Variants of a minibinder against a putative phage repressor

The target is a putative phage repressor from Actinomycetes, or possibly one domain of it.

Target sequence: MVAFVRLVPRAAKGWSVHRVTGASMVPALRDGDFVLVRRARPGRIRPGDVVVARHPARAGELLIIKRAARREGAGWWLLSDNEFVTSDSREFGAVPEDSVLARAVLRLRDPARIARIPKKR

The site combines strands, which carry mostly hydrophobic side chains, with loops that mix nonpolar and charged ones. Its residues lie between positions 7 and 15, at 36 and 38, and between 103 and 116. The binder has 69 residues and includes a helix and several strands.

Starting binder sequence: MEKKFRKKAREIAREFSDSTGDEIELKIRIKETPEGKRMSAFYYADGFVLLGYSFLVSKNGKVLEAKFI

This is the structural model for those sequences.
Amino acid sequence: MVAFVRLVPRAAKGWSVHRVTGASMVPALRDGDFVLVRRARPGRIRPGDVVVARHPARAGELLIIKRAARREGAGWWLLSDNEFVTSDSREFGAVPEDSVLARAVLRLRDPARIARIPKKR
Amino acid sequence: MEKKFRKKAREIAREFSDSTGDEIELKIRIKETPEGKRMSAFYYADGFVLLGYSFLVSKNGKVLEAKFI
Repeated sequence: MVAFVRLVPRAAKGWSVHRVTGASMVPALRDGDFVLVRRARPGRIRPGDVVVARHPARAGELLIIKRAARREGAGWWLLSDNEFVTSDSREFGAVPEDSVLARAVLRLRDPARIARIPKKR
Repeated sequence: MEKKFRKKAREIAREFSDSTGDEIELKIRIKETPEGKRMSAFYYADGFVLLGYSFLVSKNGKVLEAKFI
């Protein structure tokens, strides 16, 4: 789960910063991490990418952050990195491609700890 | 101190470019102050600032301040 924050000026179209909430992407992302994300473009999401998406069951209000494990039909099978959090595609199925809004590029924990998003294993 | 800062900033710019295919321009600004050096990095895409941060480092090498801009 993520929330919008103002660390990046809105003039940079297609980029934004989100604050991570919850533990679903531990150990790659922790509660309170910021992520710099790039607006998803058709064909640019690859297996292993961490993405921000609309929750398919919450009427478009909830944003989730998950790892894109594989394409599934016209959408993506999204998984939590945290094995103890199963509120992902195992529960709600594949997420439509147009609900995958952005790809996480950098973890911005603090200025000394800016890093790329770790790969899963 | 300056060398390490520049190296890390170039690493970050490369990660942006490698990850997205976007052209990222990095601008570094080093300013001497009475307290030490203020070292700042700004990352641009299409002329717009994506990310900015600075460190204020004392003459002894201690980081006095680190912040996003």

Every structure and binding effect here comes from computation, not measurement. Each variant makes one or more swaps in the binder and is compared with the parent, the best design up to that point. The first parent is the starting binder, which cannot be placed on the target with confidence.

1. Does A66S with F68Y leave binding unchanged? Prediction: Yes, about unchanged. Both swaps lie in the binder's fourth strand. S66 rests against target P111, while Y68 lies across target L108, D110, P111 and I114 and hydrogen-bonds to the backbone of L108 and D110. The variant has a defined placement, yet these contacts bring no clear advantage, and the parent stays.

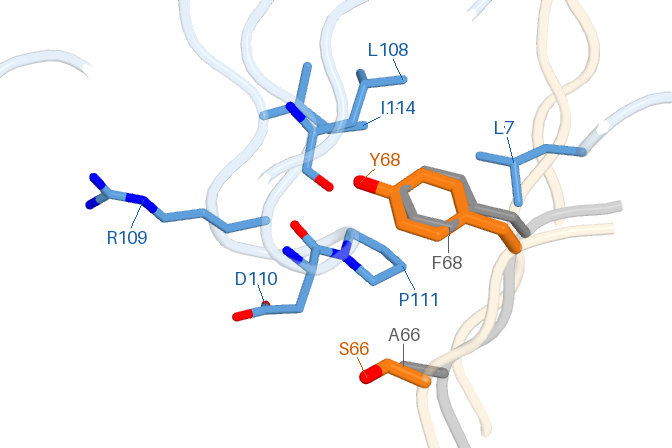
F68Y and A66S near target L108, D110, P111 and I114, with old side chains in gray, new ones in orange and target residues in blue. Each close-up shows one of several predicted models, with close polar atoms joined by dashes; only those that persist from model to model count as bonds in the text.

2. Is Y53D with F68M likely to strengthen binding? Prediction: No, it probably weakens it. The third and fourth strands each give up an aromatic ring, one for a small acid and the other for a flexible chain. Lost nonpolar surface may be the cost, but neither design is placed reliably enough for contacts to confirm that.

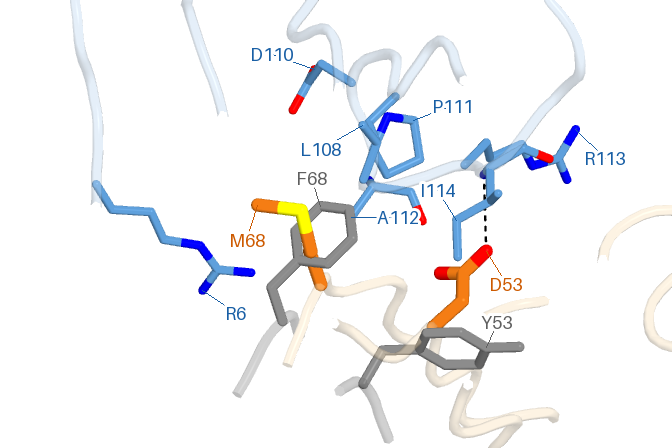
Y53D and F68M beside target L108, D110, P111 and I114.

3. Which tag fits the F48Q variant: better, worse or tie? Prediction: Tie. A polar amide replaces a ring on the third strand, and Q48 settles against target A12. The ring seems dispensable in this parent, but glutamine offers no evident gain and is not kept.

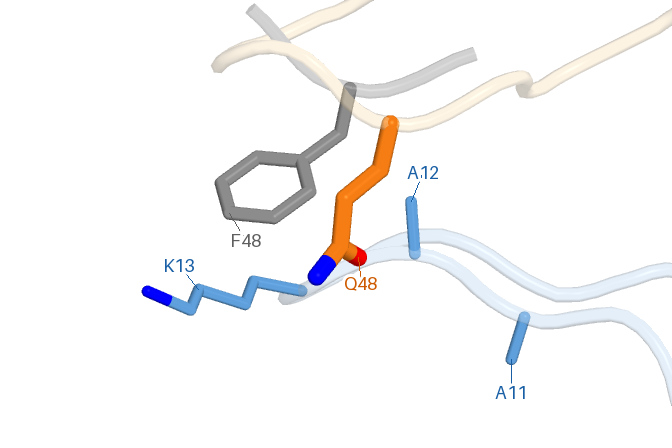
F48Q with target A11, A12 and K13.

4. Do K8I, D22I and F48L together leave binding unchanged? Prediction: No, binding goes down. Isoleucines replace charged residues in the helix and a loop, and the third strand trades a ring for leucine. The placement is as uncertain as the parent's, so contacts cannot explain the decline.

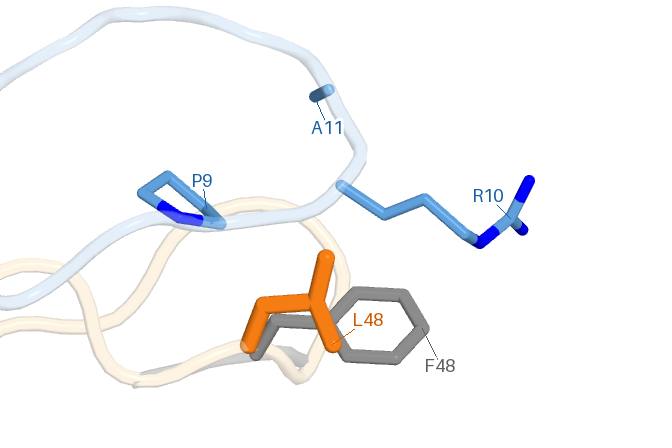
F48L near target P9, R10 and A11, with the parent overlaid on the variant's pose.

5. Are E15I, L51V and K67G likely to strengthen binding? Prediction: No, they are probably neutral. On the helix, I15 meets target L106 and R116. V51 on the third strand touches target L108, and G67 on the fourth only grazes target P111. A helpful swap could be offset by a harmful one, since glycine tends to destabilize strands, but the combination cannot tell us. The starting binder remains the parent.

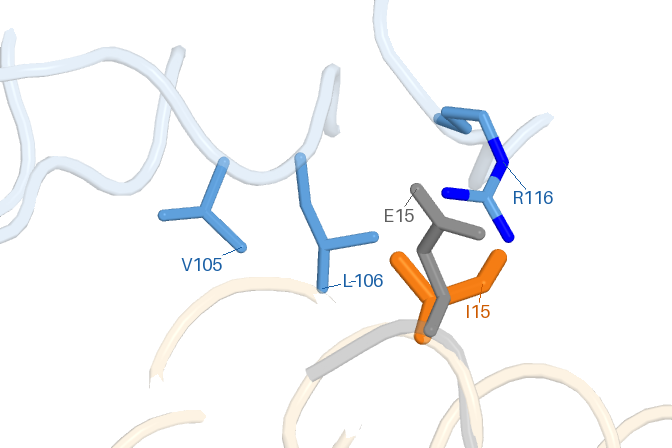
E15I alongside target V105, L106 and R116.

6. How would you tag E15M on its own: better, worse or tie? Prediction: Better, by a wide margin. The binder now takes a defined position, with M15 on its helix lying against target L106, A115 and R116. Methionine is long, flexible and uncharged, so it plausibly fits the leucine, the alanine and the arginine's hydrocarbon stem without the cost of burying glutamate's charge. This variant becomes the parent.

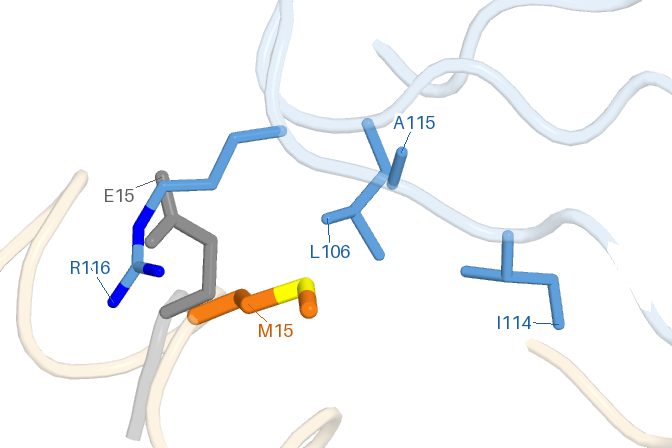
E15M among target L106, I114, A115 and R116.

7. Does K8R with L50I leave binding unchanged? Prediction: No, binding goes up. On the helix, K8 only brushes target I114, whereas R8 hydrogen-bonds to that residue's backbone. On the third strand, I50 meets target W15 as the leucine does, and that tryptophan gains contact with binder A45 while losing binder T20. Arginine's reach may help, as may isoleucine's preference for strands, but their effects are not separated. Both swaps are carried forward.

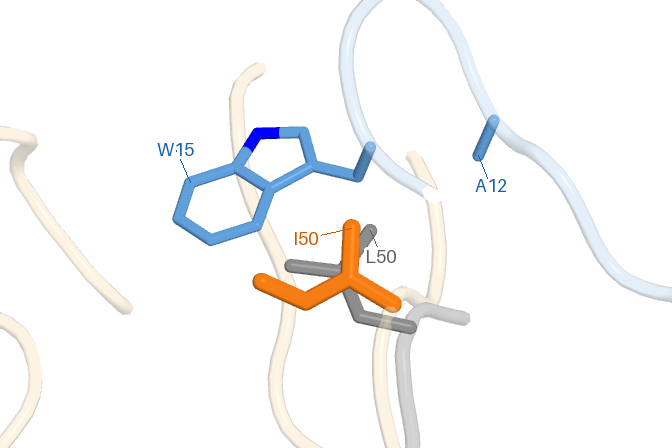
L50I next to target A12 and W15.

8. Are R14K, A45K and A66L likely to strengthen binding? Prediction: No, they probably weaken it greatly. The binder shifts to a different pose. Helix position 14 loses its faint contact with target R116, second-strand position 45 leaves target W15, and position 66 moves from target P111 to F34. A long, charged lysine may not fit where alanine sits against the tryptophan, though any of the swaps could contribute.

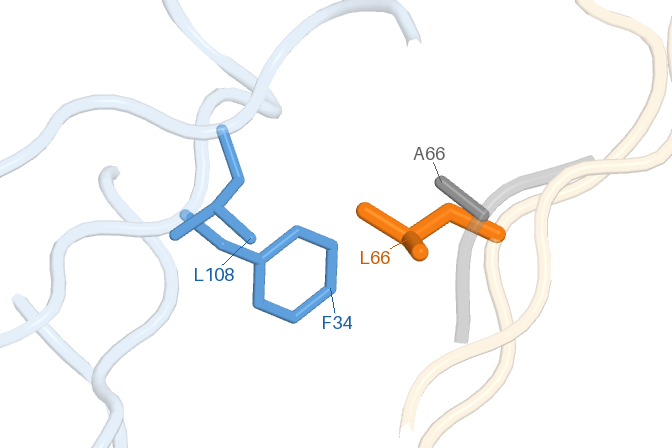
A66L near target F34 and L108, with the parent superimposed on the variant's pose.

9. Is the variant with R10E and S19E better, worse or a tie? Prediction: Tie. Both swaps are on the helix, where position 10 has no lasting hold on the target in either form. S19 hydrogen-bonds to target R103. E19 keeps the backbone bond, forms salt bridges with target R103 and R116, and touches target V105. Exposed charge pairs often barely repay the cost of shedding water, which may be why the parent stands.

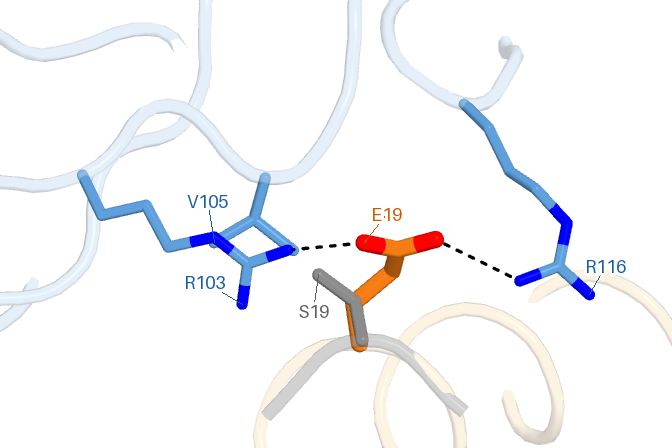
S19E with target R103, V105 and R116.

10. Does F68V leave binding unchanged? Prediction: No, binding drops sharply. The parent's F68 spreads over target L108, D110, P111 and I114, but valine reaches only D110 and P111. Binder F55 also loses target A112. Because this swap comes alone, the loss belongs to position 68, where a broad side chain appears necessary to span the target's leucine and the loop that follows it.

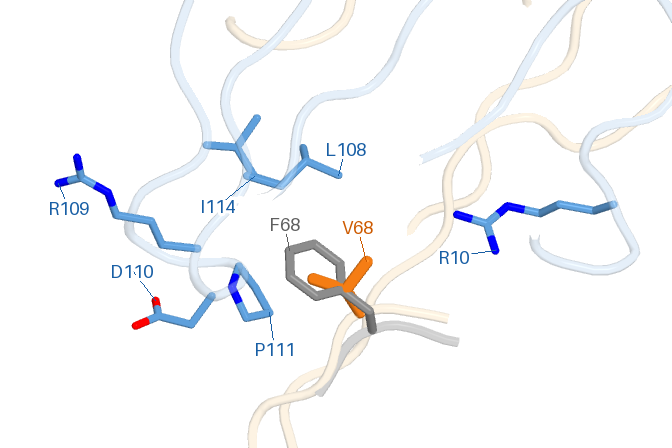
F68V beside target L108, D110, P111 and I114.

11. Are D22E, L51F and F55Y likely to strengthen binding? Prediction: No, probably neutral. In the binder's loop, E22 keeps the salt bridge to target R38 but leaves target W15. On the third strand, F51 extends beyond target L108 to L36 and L106, and Y55 stays on target P111 while hydrogen-bonding to the backbone of A112. Binder T20 and F68 pick up target W15 and R109, respectively. The added contacts do not translate into a gain, and the swaps are set aside.

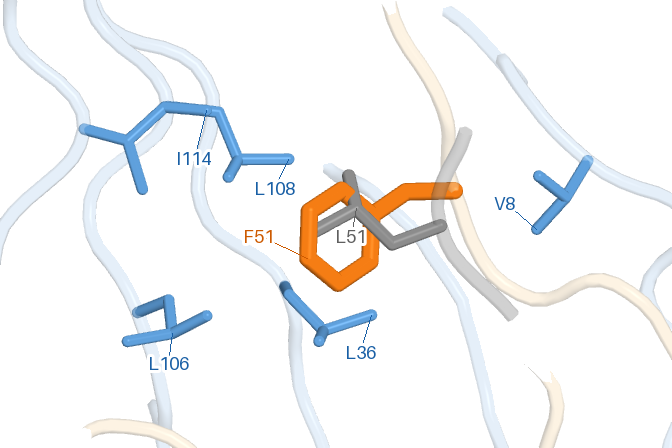
L51F amid target V8, L36, L106, L108 and I114.

12. Which tag suits R8F with F16W: better, worse or tie? Prediction: Worse, and by a lot. F8 touches target A112 but cannot supply arginine's hydrogen bond to the target I114 backbone. Further along the helix, W16 keeps phenylalanine's partners, target W15, L36, V105 and L106. Meanwhile binder M15 loses target L106, and binder D18 loses its salt bridge to target R116. The bulkier ring may nudge the helix outward, or the missing bond may loosen it.

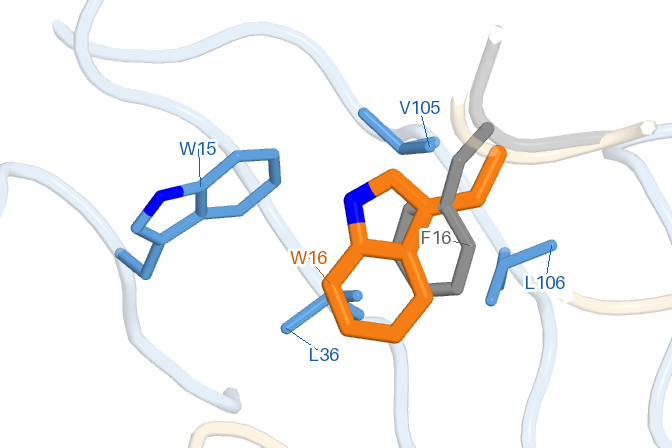
F16W with target W15, L36, V105 and L106.

13. Does T20M with I24M leave binding unchanged? Prediction: No, binding goes down. The helix's T20 touches target V105, whereas M20 reaches target W15 and R38. In the adjoining binder loop, position 24 stays against target W15, but D22 loses that contact. The long methionines may crowd this corner, although neither can be blamed separately.

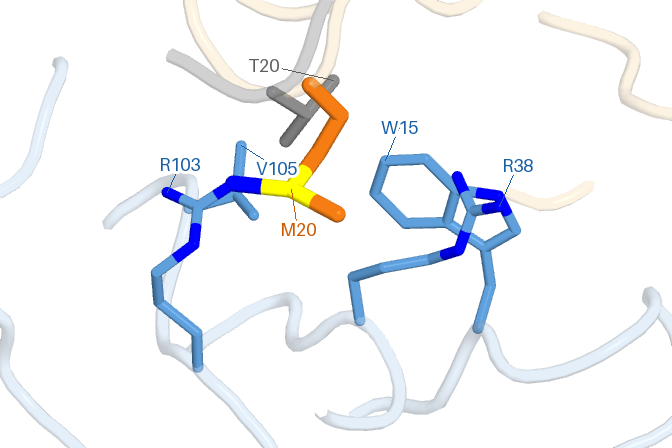
T20M near target W15, R38, R103 and V105.

14. Is A66E likely to strengthen binding? Prediction: No, it probably makes little difference. Glutamate retains alanine's contact with target P111 and adds a hydrogen bond to the target A112 backbone. It also brings a negative charge close to target D110. The bond and the repulsion may roughly cancel, and the parent keeps its alanine.

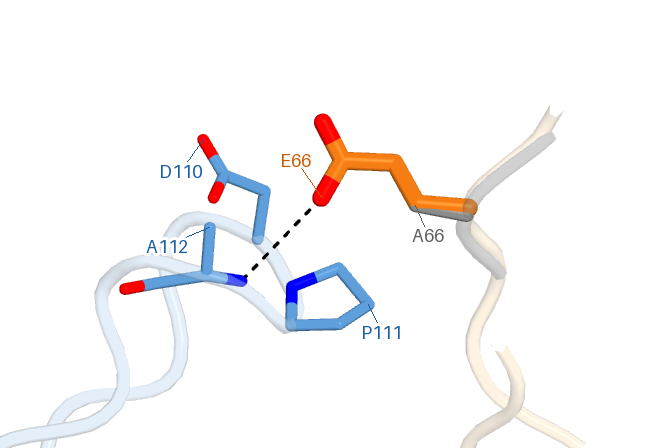
A66E next to target D110, P111 and A112.

15. How would you tag I12L with Y53M: better, worse or tie? Prediction: Much worse. In the parent, I12 on the helix and Y53 on the third strand both press against target I114, and Y53 also covers target P111. The variant can no longer be positioned reliably. Both replacements are hydrophobic, which suggests that shape matters at one or both positions and that greasiness is not enough.

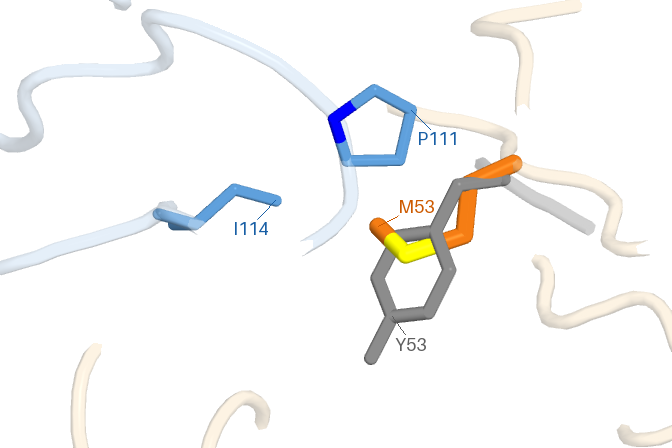
Y53M beside target P111 and I114.

16. Do D22Y, I50R and A66I leave binding unchanged? Prediction: No, binding falls steeply. The binder adopts another pose, in which Y22 retains neither aspartate's salt bridge to target R38 nor its contact with target W15. Position 50 also leaves that tryptophan, and R50 instead lies against target A12, their backbones hydrogen-bonded. Position 66 moves from target P111 to F34. Removing the acid and putting a charge at a nonpolar contact are both plausible causes.

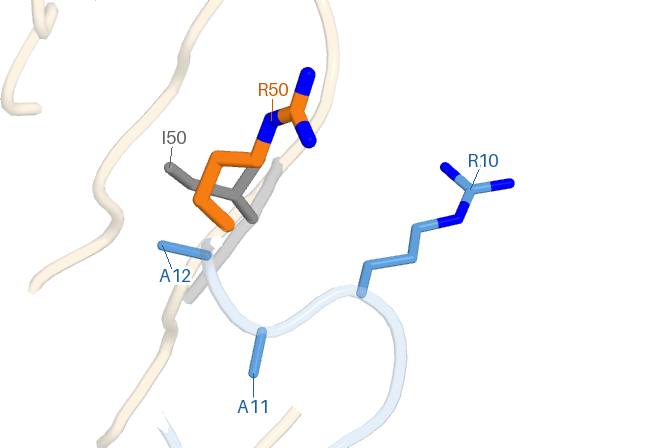
I50R near target R10, A11 and A12, with the parent laid over the variant's pose.

17. Are F16I, D22E and V49Q likely to strengthen binding? Prediction: Yes, likely. I16 meets target W15, L36, V105 and L106, as phenylalanine does, but with less bulk. E22 holds the salt bridge to target R38 and releases target W15, which binder T20 now touches. On the third strand, V49 only skims target A12, whereas Q49 rests on target P9. D22E also appears in the neutral variant 11, which hints at a role for the other swaps without isolating either. All three enter the new parent.

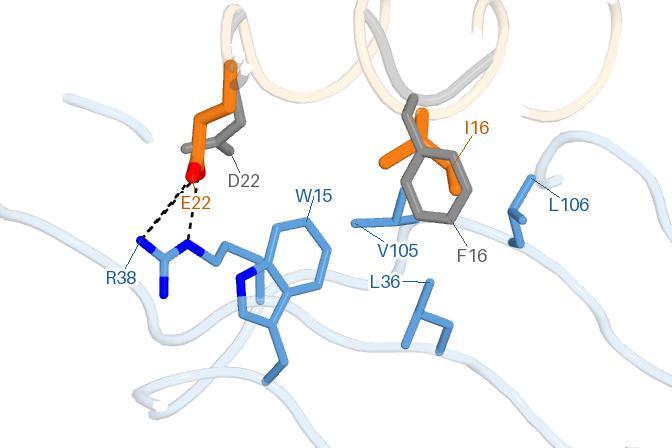
F16I and D22E with target W15, L36, R38, V105 and L106.

18. Is the A66L variant better, worse or a tie? Prediction: Tie. Leucine keeps the contact with target P111 and extends to A112, to no clear benefit, so alanine stays. Its tolerance here suggests that the large loss in variant 8 owes more to A45K or R14K, though the parents differ.

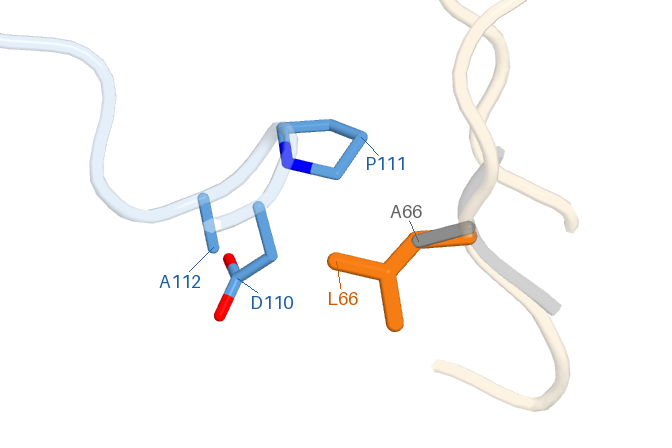
A66L alongside target D110, P111 and A112.

19. Do R8H, F48D and F55I leave binding unchanged? Prediction: No, binding goes down. The shorter H8 loses the hydrogen bond to the target I114 backbone and only just reaches target P111. D48 still meets target A12, now setting a charge against a methyl group, and I55 keeps target P111 but loses A112. Each change could cost something, and none is kept.

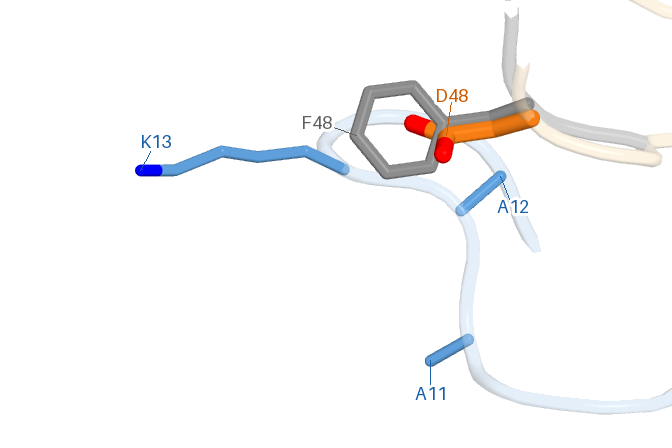
F48D beside target A11, A12 and K13.

The best design overall is variant 17, which carries K8R, E15M, F16I, D22E, V49Q and L50I. It is predicted to bind far better than the starting binder, and its interface is modelled with confidence.

Final binder sequence: MEKKFRKRAREIARMISDSTGEEIELKIRIKETPEGKRMSAFYYADGFQILGYSFLVSKNGKVLEAKFI

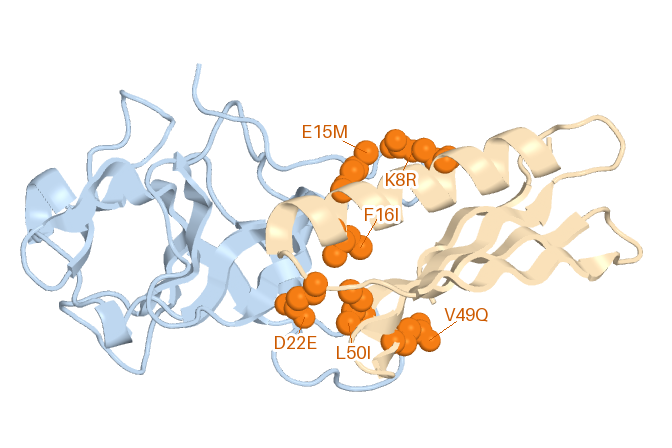
The whole final complex, with the target in pale blue, the binder in pale orange and the side chains that differ from the start as orange spheres.

What, then, does this target want from a binder? The predictions favor a helix that lays well-fitted nonpolar side chains on the target's strands. The clearest case is methionine at binder position 15, against target L106, A115 and R116. Binder I16, T20, A45 and I50 surround target W15, though the support for each comes only from combined swaps.

Around target P111 and I114, the predictions favor aromatic cover, above all a broad ring at binder position 68, along with binder Y53, F55 and the branched I12. The favored design's polar contacts are binder R8 to the target I114 backbone, binder D18 to target R116, binder S19 to target R103, and an acid at binder position 22 to target R38.

The predictions argue against a small side chain at binder position 68. Less certainly, since these swaps come in groups, they argue against positive charges facing target W15, extra bulk at binder positions 16 and 20, and giving up binder R8 or Y53. Binder position 66 accepts glutamate or leucine without gain, a reminder that an added contact need not improve predicted binding.